A surface rich in arginine and lysine poses a chemical problem: a binder must accommodate positive charges, the greasy stems that carry them, and the polar backbone in between. This site, on a Dickkopf N-terminal cysteine-rich domain-containing protein from Penaeus, lay mostly in loops and also offered a glutamate, a tyrosine and several glycines. The binder was a nanobody, numbered sequentially along its chain, as was the target. All structures and binding effects were computed, and none was tested experimentally.

Target: MNLCLFSLTVGCLVTPCMAQGLSWLFRRLHKAGRHNIRDISGARLCTNDRVCGRGQFCDQHYGVCRDHVTEGHECRRDAMCEGGYACMFGLCQKRIKRGREGARCRKERDCGAGMCCARRHGEQVCQRRVPLGHKCYVPEGGLDYSMNQLCPCESGLVCKYTAQQPPSRHQLMALMSAHEDMRCAAPSHRVD

Starting nanobody: DVQLVESGGGVVQPGGSLRLSCVASGYTSSLYSLGWYRQAPGKEREKVAHIYDDGVTTYADSAKGRFTISRDESKNTVYLQMNSLRPEDTAAYYCRAVDSEDDLPYWGQGTLVTVSS

Here is the predicted structure of the unmutated complex.
Amino acid sequence: MNLCLFSLTVGCLVTPCMAQGLSWLFRRLHKAGRHNIRDISGARLCTNDRVCGRGQFCDQHYGVCRDHVTEGHECRRDAMCEGGYACMFGLCQKRIKRGREGARCRKERDCGAGMCCARRHGEQVCQRRVPLGHKCYVPEGGLDYSMNQLCPCESGLVCKYTAQQPPSRHQLMALMSAHEDMRCAAPSHRVD
Amino acid sequence: DVQLVESGGGVVQPGGSLRLSCVASGYTSSLYSLGWYRQAPGKEREKVAHIYDDGVTTYADSAKGRFTISRDESKNTVYLQMNSLRPEDTAAYYCRAVDSEDDLPYWGQGTLVTVSS
């Protein structure tokens, strides 16, 4: 990197005059189509990934091109990962075919049958709907599914309390304060 | 779907050379990249070399100066020329491709390279 940046990194402070001057010059050279200019270590200078070409990404912190990282290595964004990988959960992971379980999505129609698009660890991914007898949560409207890790119950099931026994007074208080005993079950018929 | 068939593995003494080949077929229009990975027993699979659709090549540090990746586009074949082989180069070598259209990775079945005295 440049001398100014190294000094500032050691001190944990950016010296405005030196850092601003070198950053400005770097942007000016790149802006003028001098994207082949290298830093002292020989790395290609960049302001965006397109300047770096195949197999590289722009390290926006240092303004230099770096080689893509491969599966299992740490990443902050997809462009850091080698082709065929995406940055999922902080690691470069194999891309999953659209519509399959674990694939990124924006809405339910992006996912195959029996799945929904739900958030997991900060990513929206296709997940299977909750099967019979498994723990579930009843959202107020549809918004909670997009904000939590659980899909709705499988088609034909409803999310309800386990009503095999009448609740005691203690159990009623717990159910009123939390939804921890809700599970996917068949709809009630005739007796309801 | 892309299919990859590797060949050229075998047993060789330290300091020797081998040339691996990988034939690609079944891709829609083009391959974004072709490359070689290796996995030694008890270790994770690691990159060795890539060649991209524009002819750019990249190498792992362990391969630089000893290995050369090249491509014959008319036959859709990628080669890995491995020189100055060392015992630590012993591994299963896998061909990897990324299809330009679906951006998915495809792997071959692997070919064994053993470097021993």

Each step mutated the incumbent, the best nanobody so far, and was judged against it. The first was D103E+L104Y in CDR3, where D103 formed a salt bridge with target R95 and L104 lay against target R95 and K97. The pair was predicted to impair binding. E103 kept the bridge and Y104 also reached target K94 and I96, but framework Y37 left target T70 and binder R96 stopped packing on target Y85. Bulkier residues may have disturbed the fit, though neither could be blamed individually.

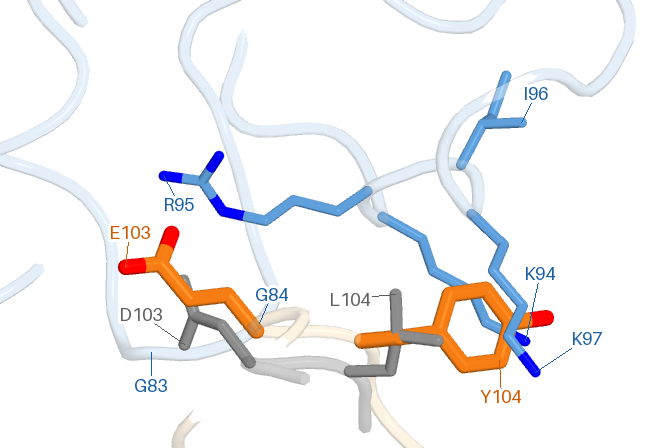
D103E+L104Y near target R95 and K97, with old side chains gray, new ones orange and target residues blue. Here and below, any dashes link polar atoms that lie close in one sampled model; the text follows the consensus of the predictions, so the two can differ.

Y52F removed the hydroxyl from a CDR2 tyrosine that rested on target R54, G55 and E82 and hydrogen-bonded to E82. The calculation strongly disfavored it. No reliable pose emerged, suggesting that the ring alone was insufficient here.

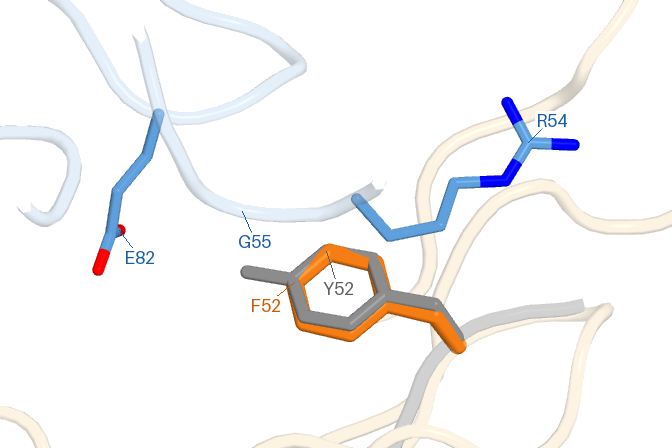
Y52F beside target R54, G55 and E82.

Next door, D53N neutralized the aspartate that paired with target R54. This variant was predicted to bind much more weakly and could not be placed with confidence. Since asparagine is similar in shape, the missing charge was the likely cause.

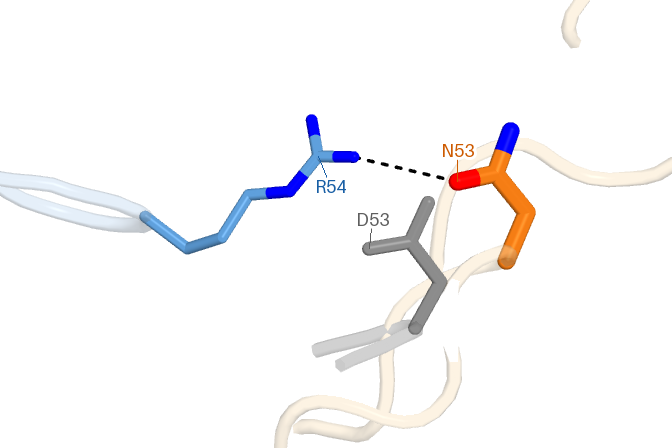
D53N and target R54.

V56T replaced a methyl with a hydroxyl on a CDR2 residue touching target R54. It was predicted to improve binding and became the incumbent. Threonine made the same contact, so the gain had no evident structural explanation, though a polar group may have suited the charged surroundings.

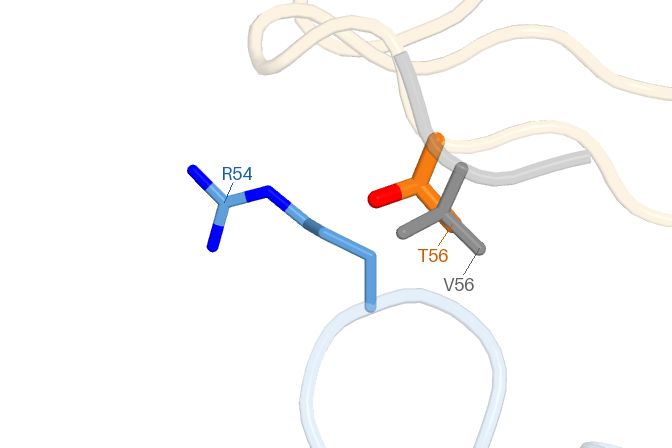
V56T next to target R54.

T56N then exchanged that threonine, still against target R54, for an amide. Predicted binding was essentially unchanged, and T56 stayed. Asparagine hydrogen-bonded to the backbone of R54, so either small polar residue seemed acceptable.

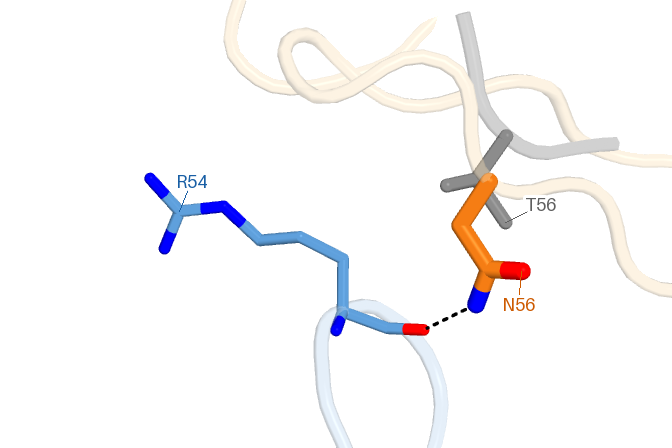
T56N next to target R54.

D54Y put an aromatic ring in place of another CDR2 aspartate leaning on target R54. It was predicted to destabilize the complex severely. The model settled on no dependable arrangement, perhaps because of added bulk, lost charge or both.

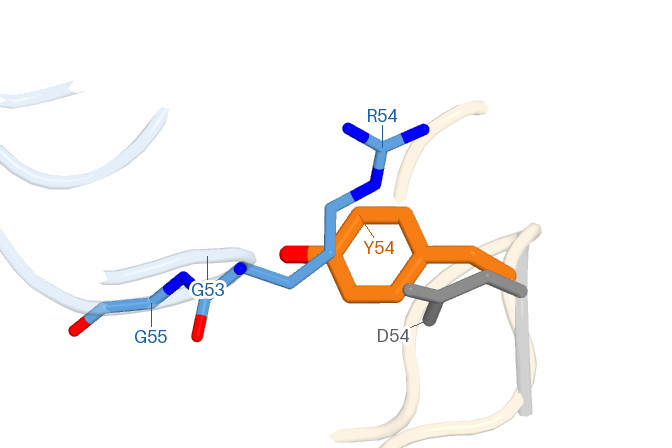
D54Y laid onto the incumbent's pose, near target G53, R54 and G55.

Y52R+D103E altered both the tyrosine bonded to target E82 and the aspartate paired with target R95. The combination was heavily disfavored by the calculation and yielded no trustworthy pose. E103 had allowed a pose earlier, so suspicion fell on R52, a cation introduced beside target R54, but it was never tested alone.

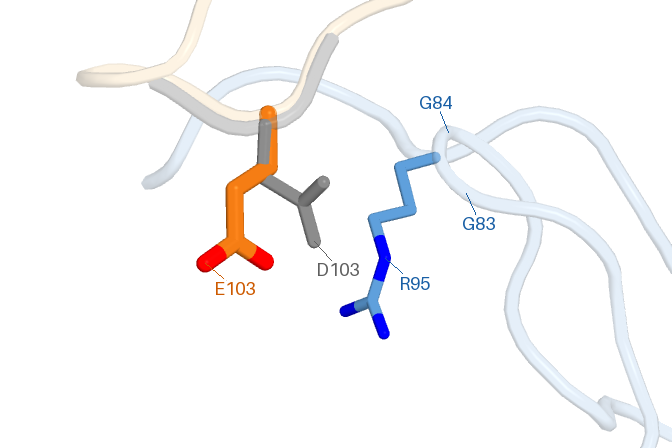
D103E from the double mutant, laid onto the incumbent's pose near target G83, G84 and R95.

D102E lengthened a CDR3 acid that had no steady contact with the target. The variant was predicted to bind more tightly and took over as incumbent. E102 formed a salt bridge with target R98, probably thanks to its extra methylene, while neighboring D103 gained contact with target G83 and a hydrogen bond to the G84 backbone.

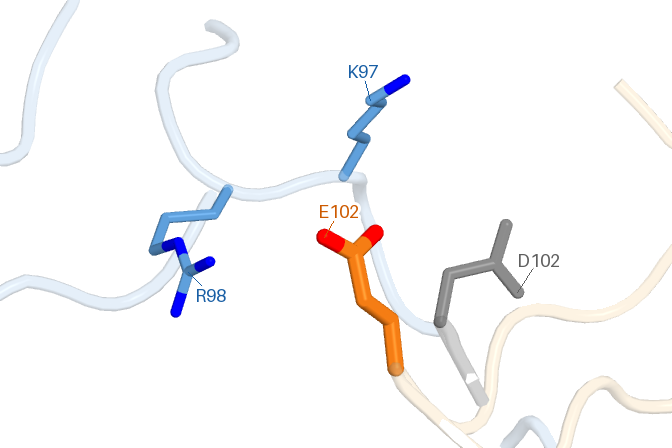
D102E near target K97 and R98.

R96G deleted a CDR3 side chain that hydrogen-bonded to the backbone of target G83 and lay against target Y85. Binding was predicted to be greatly impaired. With no credible pose to inspect, lost anchoring and a floppier loop were both plausible causes.

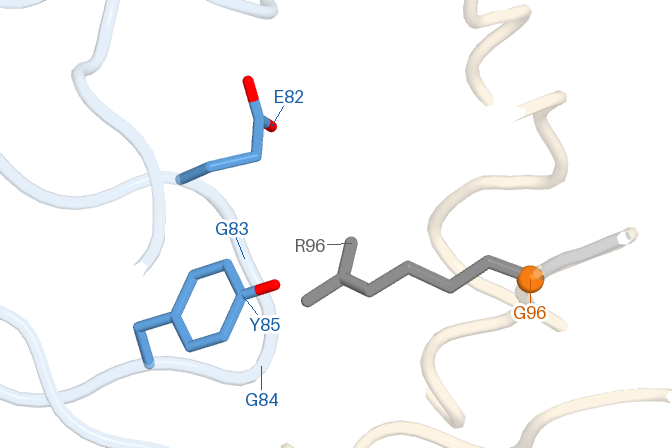
R96G laid onto the incumbent's pose, by target E82, G83, G84 and Y85.

D54T returned to the aspartate resting on target R54, this time with a small neutral residue. The calculation disfavored it by a wide margin. Threonine still touched R54, although binder D103 lost contact with target G83. Taken with D54Y, this pointed to charge mattering more than size.

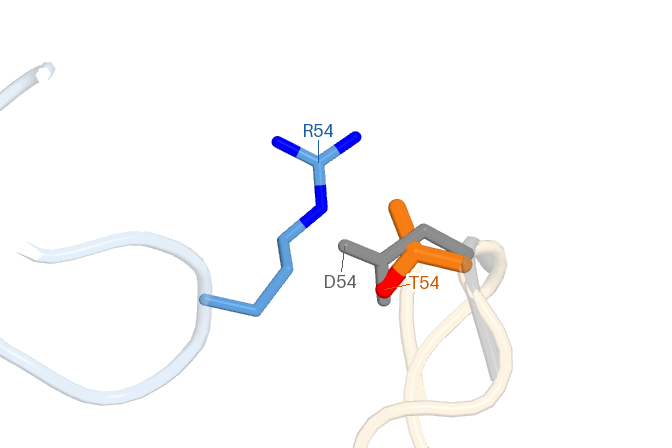
D54T and target R54.

D103F replaced the aspartate that contacted target G83, bonded to the G84 backbone and paired with R95. The calculation was indifferent, and D103 was retained. Phenylalanine only grazed G84 and R95, while binder E102 gained a hydrogen bond to the backbone of target R98. That may have compensated, but the R95 salt bridge appeared dispensable.

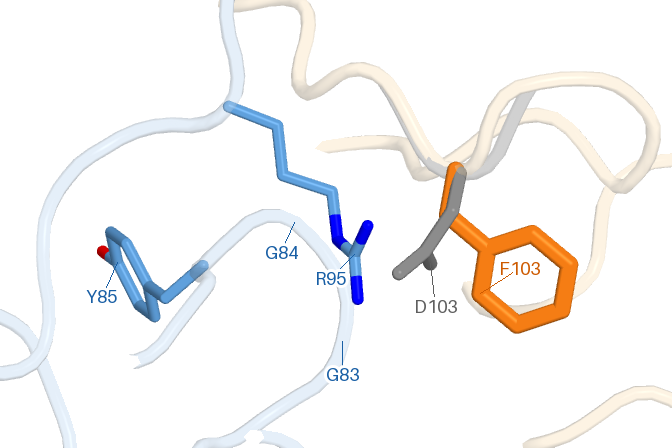
D103F among target G83, G84, Y85 and R95.

D99E+P105L changed two CDR3 residues: D99 had no lasting target contact, and P105 sat against target G84 and K94. Together they were predicted to stabilize the complex, and both entered the incumbent. E99 also lacked a steady partner, whereas L105 extended to target Y85. Elsewhere, binder D54 formed a salt bridge with target R54, E102 bonded to the target R98 backbone, and binder R96 left Y85. Better hydrophobic packing was plausible, but this step could not apportion credit.

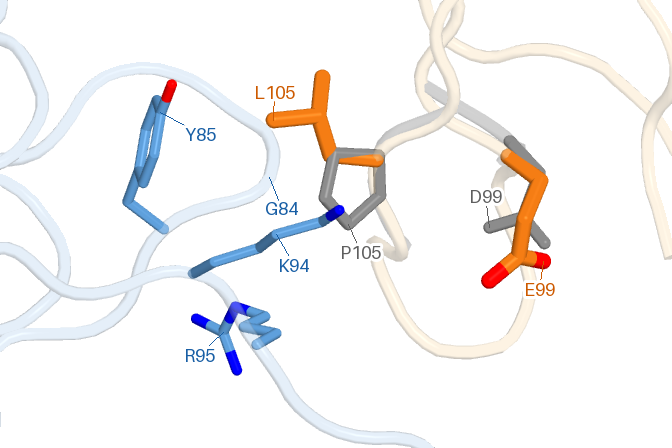
D99E+P105L, with target G84, Y85, K94 and R95.

Y52N shortened the tyrosine that covered target R54 and G55 and bonded to E82. Weaker binding was predicted. Asparagine reached only R54, and binder Y32, H50 and D54 lost packing contacts too. Across the substitutions here, the position seemed to need both tyrosine's reach and its polar tip.

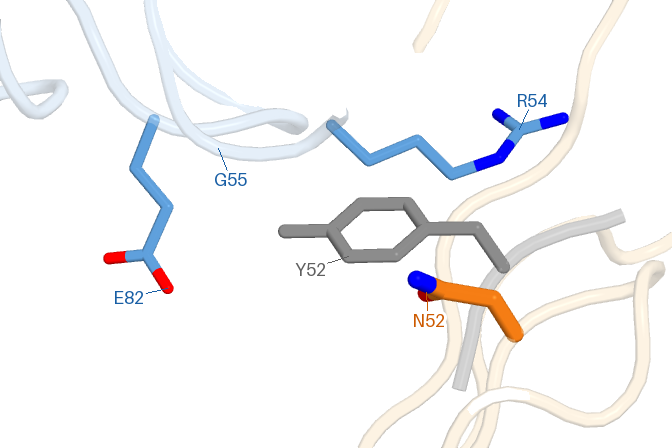
Y52N beside target R54, G55 and E82.

In CDR1, Y32W enlarged a ring lying against target R54. Predicted binding hardly moved, so Y32 remained. Tryptophan added contact with target G83, but binder H50 and Y52 lost interactions with target E82, including the hydrogen bond, and D54 packed less on R54. Gains and losses may have cancelled.

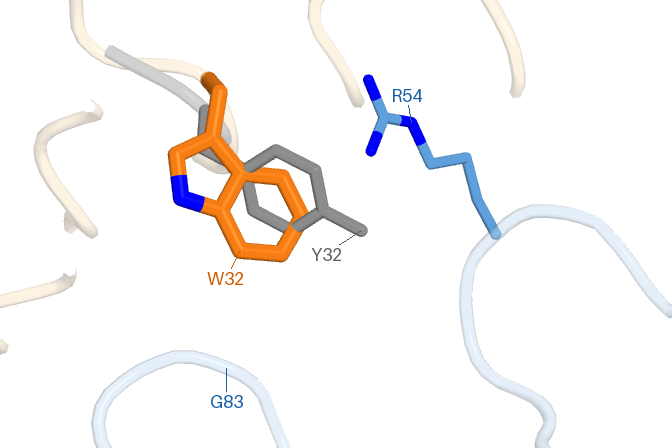
Y32W with target R54 and G83.

L105P restored proline where leucine touched target G84, Y85 and K94, leaving E99 in place. The reversion was predicted to weaken binding sharply. The pose shifted, proline touched only Y85, and CDR2 lost contacts with target E82 and R54. This isolated leucine's importance, at least alongside E99.

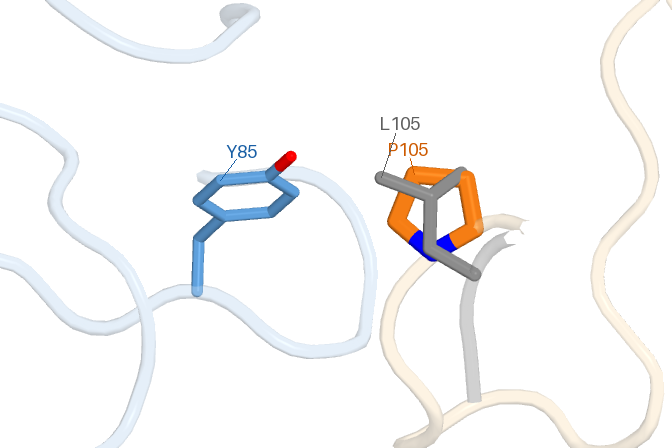
L105P near target Y85, with the old binder laid onto the new pose.

L105R offered a long cationic side chain to the same patch of target G84, Y85 and K94. It was predicted to be strongly destabilizing. Arginine touched the same residues but brought positive charge close to K94, and the hydrogen bonds from binder Y52 to target E82 and binder R96 to target G83 disappeared. Repulsion probably contributed.

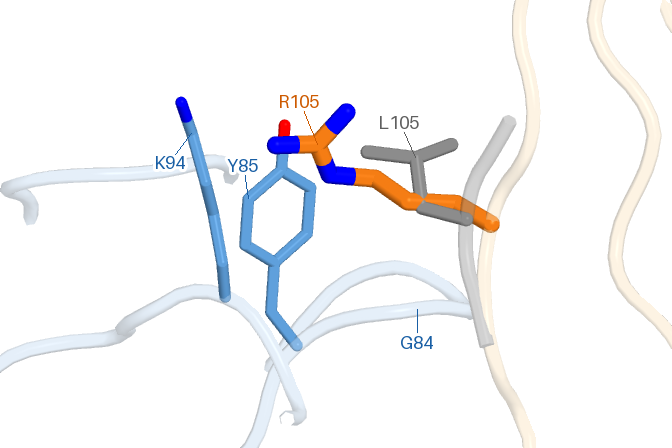
L105R against target G84, Y85 and K94.

The best design overall carried V56T+D99E+D102E+P105L. It was predicted to bind far more tightly than the starting nanobody, with moderate confidence in the modeled interface.

Final nanobody: DVQLVESGGGVVQPGGSLRLSCVASGYTSSLYSLGWYRQAPGKEREKVAHIYDDGTTTYADSAKGRFTISRDESKNTVYLQMNSLRPEDTAAYYCRAVESEEDLLYWGQGTLVTVSS

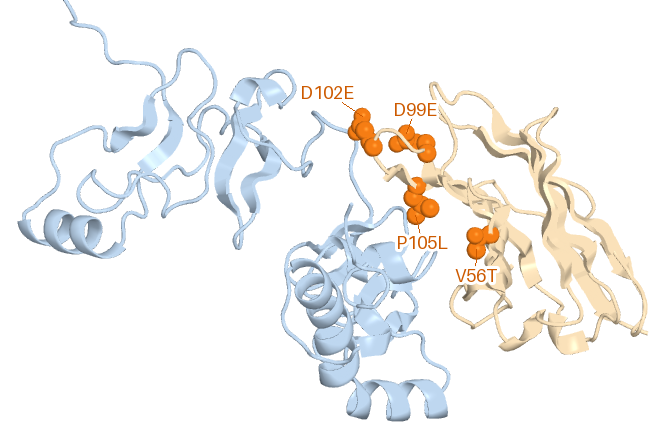
The final complex, with the target pale blue, the binder pale orange and side chains differing from the start as orange spheres.

For this target, the predictions favored surrounding its R54 with binder aspartates at 53 and 54, an aromatic ring at 32 and a small polar residue at 56, with tyrosine at 52 reaching toward target E82. In CDR3 they favored arginine at 96 against the target G83 backbone, glutamate at 102 within reach of target R98, and leucine at 105 on target G84, Y85 and K94. Position 103 tolerated losing its charge, and the value of E99 remained unresolved. The calculations argued against neutralizing the CDR2 acids, replacing Y52, removing the R96 side chain, or putting proline or a positive charge at 105. Larger rings at 32 and 104 touched more of the target, but neither appeared in a design predicted to bind more tightly.